A minibinder against a gamma-butyrobetaine hydroxylase-like domain

The starting design is a 64-residue minibinder that lays its first strand alongside a strand of its target, a gamma-butyrobetaine hydroxylase-like N-terminal domain-containing protein. All structures and binding effects here, however plausible, are computed rather than measured.

Target: MNLPEEIRLNSEHDLLKIRYVNQEYHLPAEFLRVYSPSAEVRGHGIGQETLQTGKRTVTITDLEAVGNYALKIVFSDGHDSGLYGWAYLQYLSENQDALWQDYLKRLAIAGETREFDSTPKKSSGCGSGGCHHK

Starting design: MERLKFPYIRIRERDGRLYFTVIDRNGKFYEVWFDDNGLMHVRELPGPEGLDPEEYRRILEELQ

Binder P7, I9 and I11 form backbone hydrogen bonds with target L9, I7 and E5. Binder K5 and R25 meet the target's acidic D62/E64 patch, while binder L18, F20 and F34 cover the stretch from target A65 to N68. All mutations are in the binder.

Design 1 changes R to K at position 3, a loop site without steady contact, and I to L at position 9, which pairs with target I7. Predicted affinity is essentially unchanged. L9 adds packing against target I7, and K3 forms a salt bridge with target E64, perhaps offset by nearby target K72.

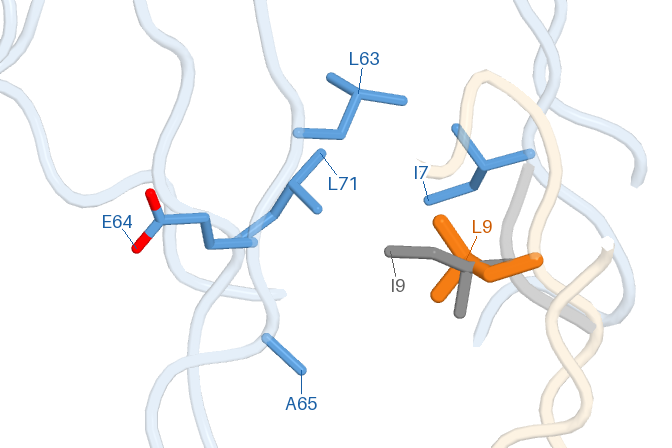
I to L at position 9, old side chain gray and new orange, with target I7, L63 and L71 in blue. Only one of the repeated predictions is pictured each time, with dashes for its possible hydrogen bonds; the text counts only contacts that most of the models share.

Design 2 changes I to V at position 11, which rests on target P4 and W86, and R to K at position 12, which has no lasting partner. Predicted affinity decreases, and the binder cannot be placed reliably. Valine may be too short for this hydrophobic spot.

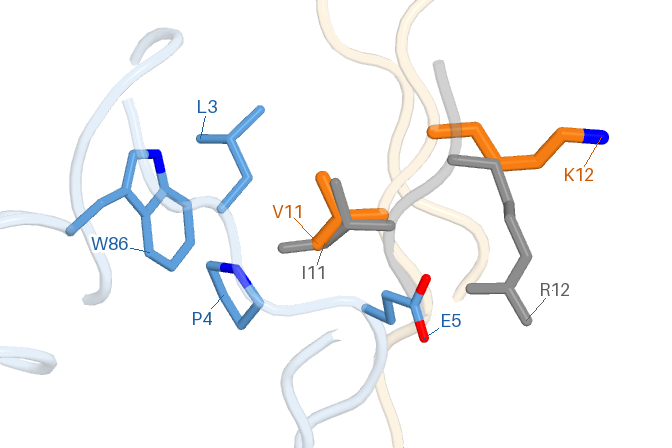
I to V at position 11 and R to K at position 12, with target P4 and W86.

Design 3 changes I to M at position 9, opposite target I7, and F to Y at position 20, against target A65. It is predicted to bind about as tightly as the start. M9 reaches target A65 and L71, while Y20 touches target W86 and hydrogen-bonds to the backbone of G67, without evident benefit.

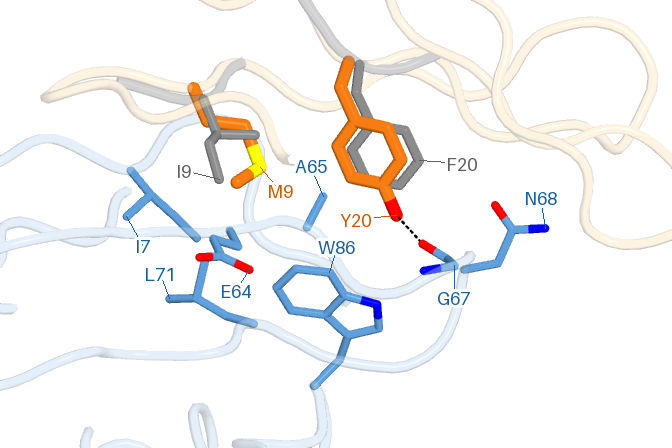
I to M at position 9 and F to Y at position 20, with target A65, G67, L71 and W86.

Design 4 changes K to R at position 5, against target D62 and E64; I to L at position 9, opposite target I7; and I to R at position 11, on target P4 and W86. Weaker binding is predicted, with an uncertain pose. A charge beside W86 is a plausible cause.

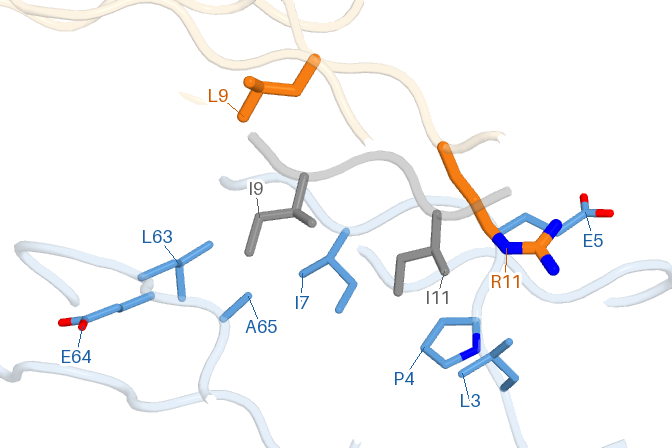
I to R at position 11 and I to L at position 9, overlaid on the earlier pose, with target P4 and I7.

Design 5 changes K to R at position 5 and I to L at position 9, facing the acidic patch and target I7, plus L to I at position 63, a helix site without steady contact. Predicted affinity increases, making this the best design so far. R5 forms salt bridges with target D62 and E64, binder L9 packs against target I7, and binder F6 settles onto target L63, E64 and A65. I63 only grazes the target, so better charge pairing and packing around the loop seem likelier explanations.

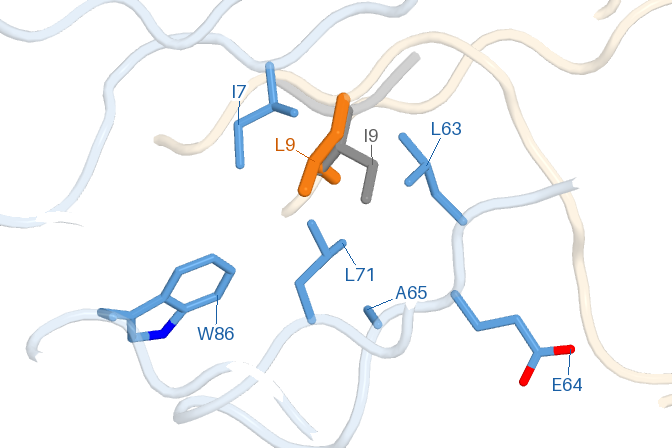
I to L at position 9, with target I7, L63 and L71.

Design 6 changes R to K at position 3, which brushes target E64, and E to K at position 61, which lacks a steady partner. Predicted affinity holds level. The lysines only skim target E64 and S11, respectively.

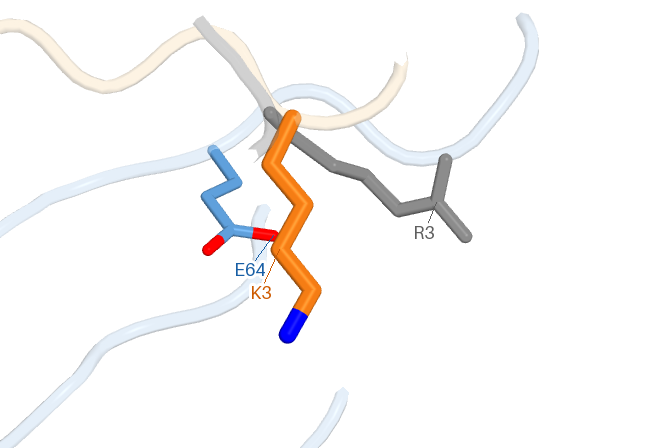
R to K at position 3, with target E64.

Design 7 changes P to F at position 7, on target L9; Y to R at position 8, on target E6 and R8; and I to W at position 11, on target P4 and W86. Predicted affinity decreases sharply, and no dependable pose emerges. Added bulk and charge may disrupt the strand pairing.

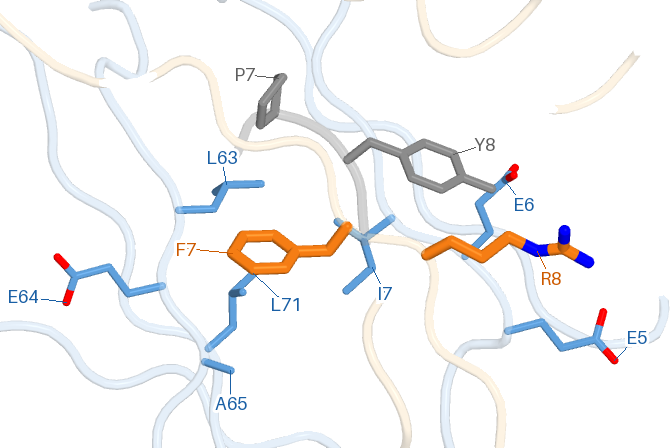
P to F at position 7 and Y to R at position 8, overlaid on the earlier pose, with target E6 and I7.

Design 8 changes R to K at position 3, lightly touching target E64, with T to L at position 21 and L to I at position 51, neither in steady contact. The trio is predicted to stabilize the complex and is carried forward. K3 now packs against target E64, but earlier designs with this lysine gain nothing, so the contacts leave the cause unclear.

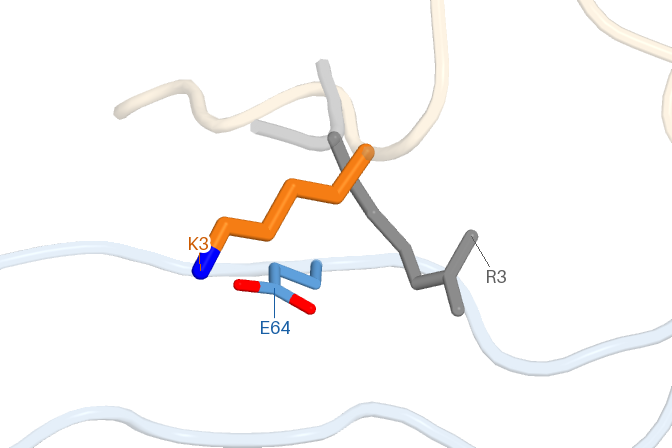
R to K at position 3, beside target E64.

Design 9 changes I to M at position 11, on target P4 and W86; F to Y at position 20, also on W86; and R to V at position 25, bonded to target T61 and D62. It is predicted to bind far more weakly, and its placement is unresolved. Since design 3 tolerates Y20, suspicion falls on losing I11 or the R25 salt bridge.

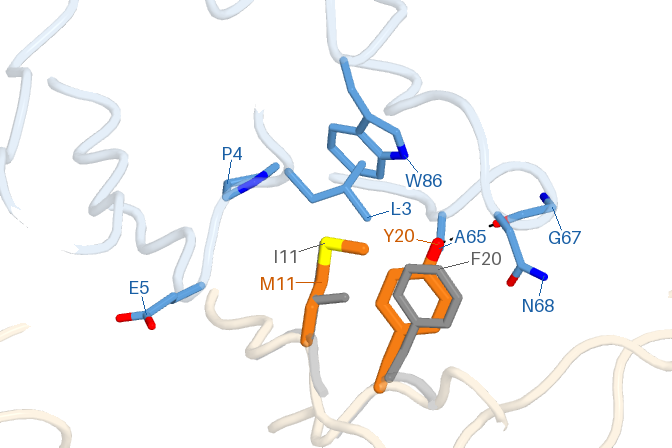
I to M at position 11 and F to Y at position 20, with target P4 and W86.

Design 10 changes R to V at position 5 and R to Q at position 25, both salt-bridged to the acidic patch, and E to R at position 62, paired with target R8 and K17. The set is predicted to destabilize the complex greatly, leaving no trustworthy pose. Lost charge complementarity is the likely reason.

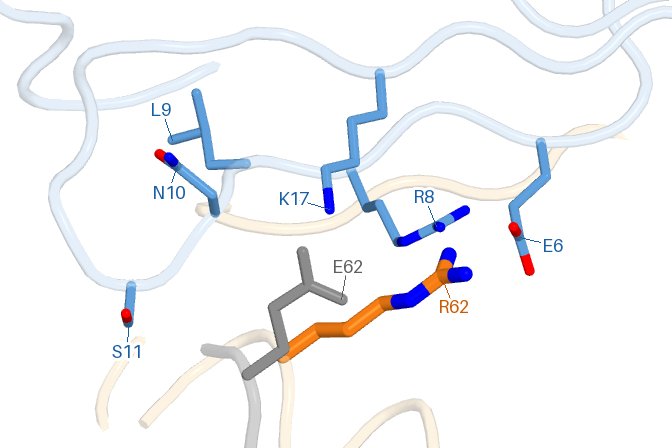
E to R at position 62, overlaid on the earlier pose, with target R8 and K17.

Design 11 changes R to F at position 12 and F to I at position 29, strand sites without lasting target contact. Tighter binding is predicted, and this becomes the best design so far. Neither new residue engages the target, but binder R10 now leans on target E6, suggesting an indirect effect.

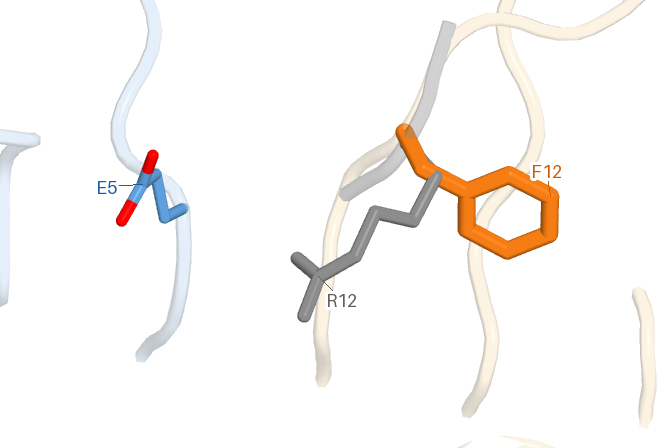
R to F at position 12, with target E5.

Design 12 changes F to R at position 6, lying over target L63, E64 and A65, and E to R at position 62, paired with target R8 and K17. Predicted affinity decreases. R6 forms salt bridges with target D62 and E64, but binder R5 loses E64, and R62 touches only target S11. The new bridges apparently cannot repay what is lost.

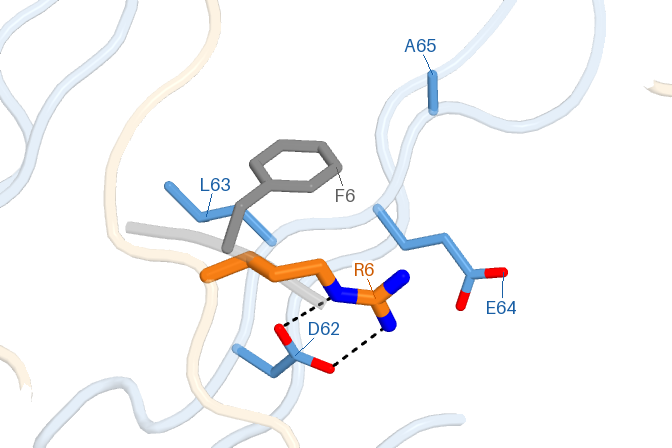
F to R at position 6, with target D62 through A65.

Design 13 changes L to F at position 4, which grazes target L63 and E64, and F to L at position 34, on target A65 and G67. Much weaker binding is predicted. F4 stays marginal, while L34 trades target A65 for N68. A flat ring may cover the small residues here better.

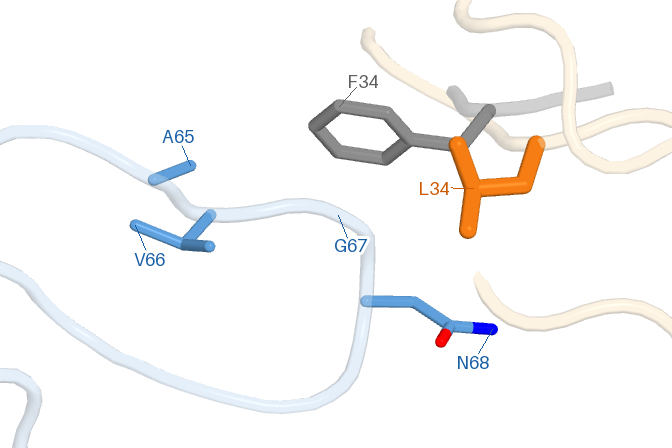
F to L at position 34, with target A65 through N68.

Design 14 changes L to V at position 4, at the interface's fringe; R to K at position 5, on target D62 and E64; and F to P at position 34, on target A65 and G67. Predicted affinity decreases steeply. K5 keeps only target D62, and P34 shifts from target A65 to N68. Losing the ring is again a likely cause, and proline may also distort the strand.

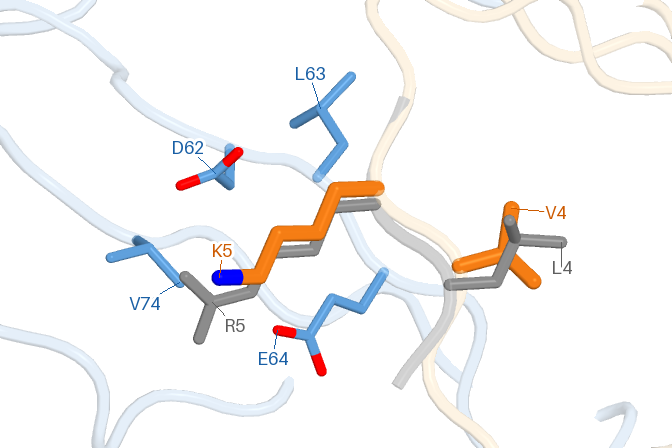
R to K at position 5 and L to V at position 4, with target D62, L63 and E64.

Design 15 changes K to D at position 3, against target E64; Y to R at position 8, hydrogen-bonded to target E6; and R to K at position 25, bonded to target T61 and D62. These are predicted to destabilize the complex severely, and the pose becomes uncertain. Repulsion may contribute, with aspartate near target E64 and arginine near target R8.

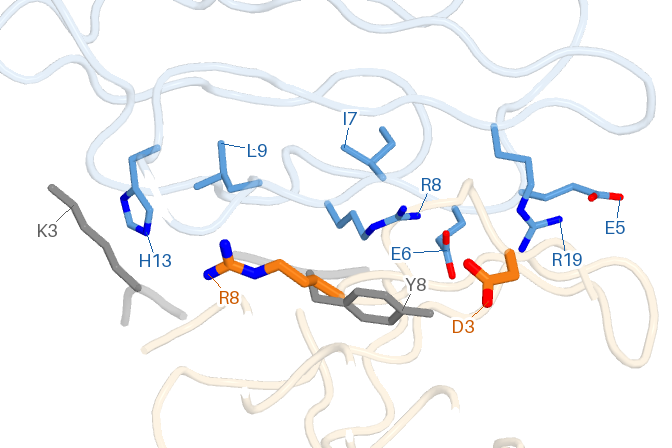
Y to R at position 8 and K to D at position 3, overlaid on the earlier pose, with target E6 and R8.

Design 16 changes K to R at position 3 and R to K at position 5, both on the acidic patch, and L to I at position 9, against target I7. It is predicted to bind more weakly. K5 loses target E64, I9 packs against target L63 instead of I7, and binder F6 loses its packing. This mirrors design 5, suggesting that binder R5, L9 or both help seat F6.

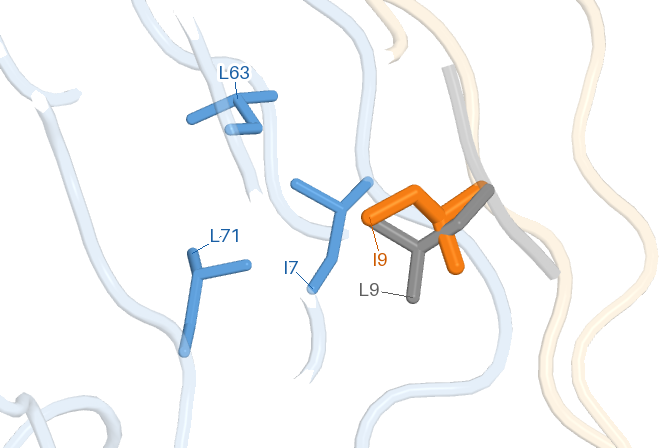
L to I at position 9, with target I7, L63 and L71.

Design 17 changes G to N at position 38, in a strand, and G to V at position 47, in a loop, neither steadily touching the target. Predicted affinity increases, and both are kept. Neither gains a contact that would explain this.

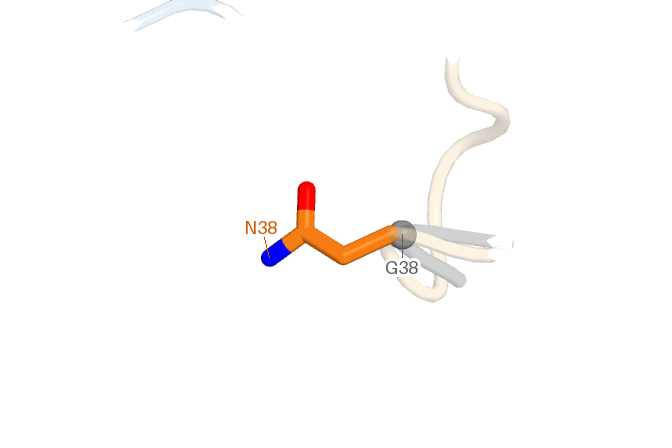
G to N at position 38, with no target residue close enough to show.

Design 17 is the best overall, combining its mutations with those of designs 5, 8 and 11. Its interface is confidently modelled, and it is predicted to bind far more tightly than the start.

Final design: MEKLRFPYLRIFERDGRLYFLVIDRNGKIYEVWFDDNNLMHVRELPVPEGIDPEEYRRILEEIQ

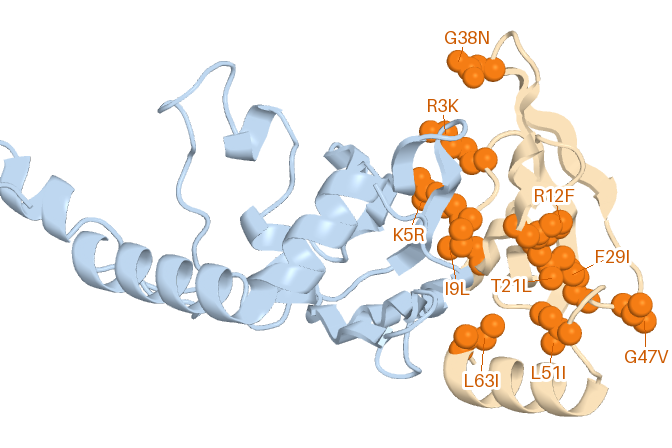
The final complex, target pale blue and binder pale orange, with side chains that differ from the start as orange spheres.

The predictions favor a binder strand paired with target E5 through L9, carrying tyrosine at position 8 for target E6, leucine at 9 for target I7, and isoleucine at 11 for target P4 and W86. They favor aromatic rings at binder positions 6, 20 and 34 around target A65, arginines at 5 and 25 for the acidic patch, and glutamate at 62 for target R8 and K17. Because mutations come in groups, individual roles remain inferences. The predictions argue most consistently against replacing binder I11 or R25, removing the ring at position 34, and putting arginine at position 8 or 62.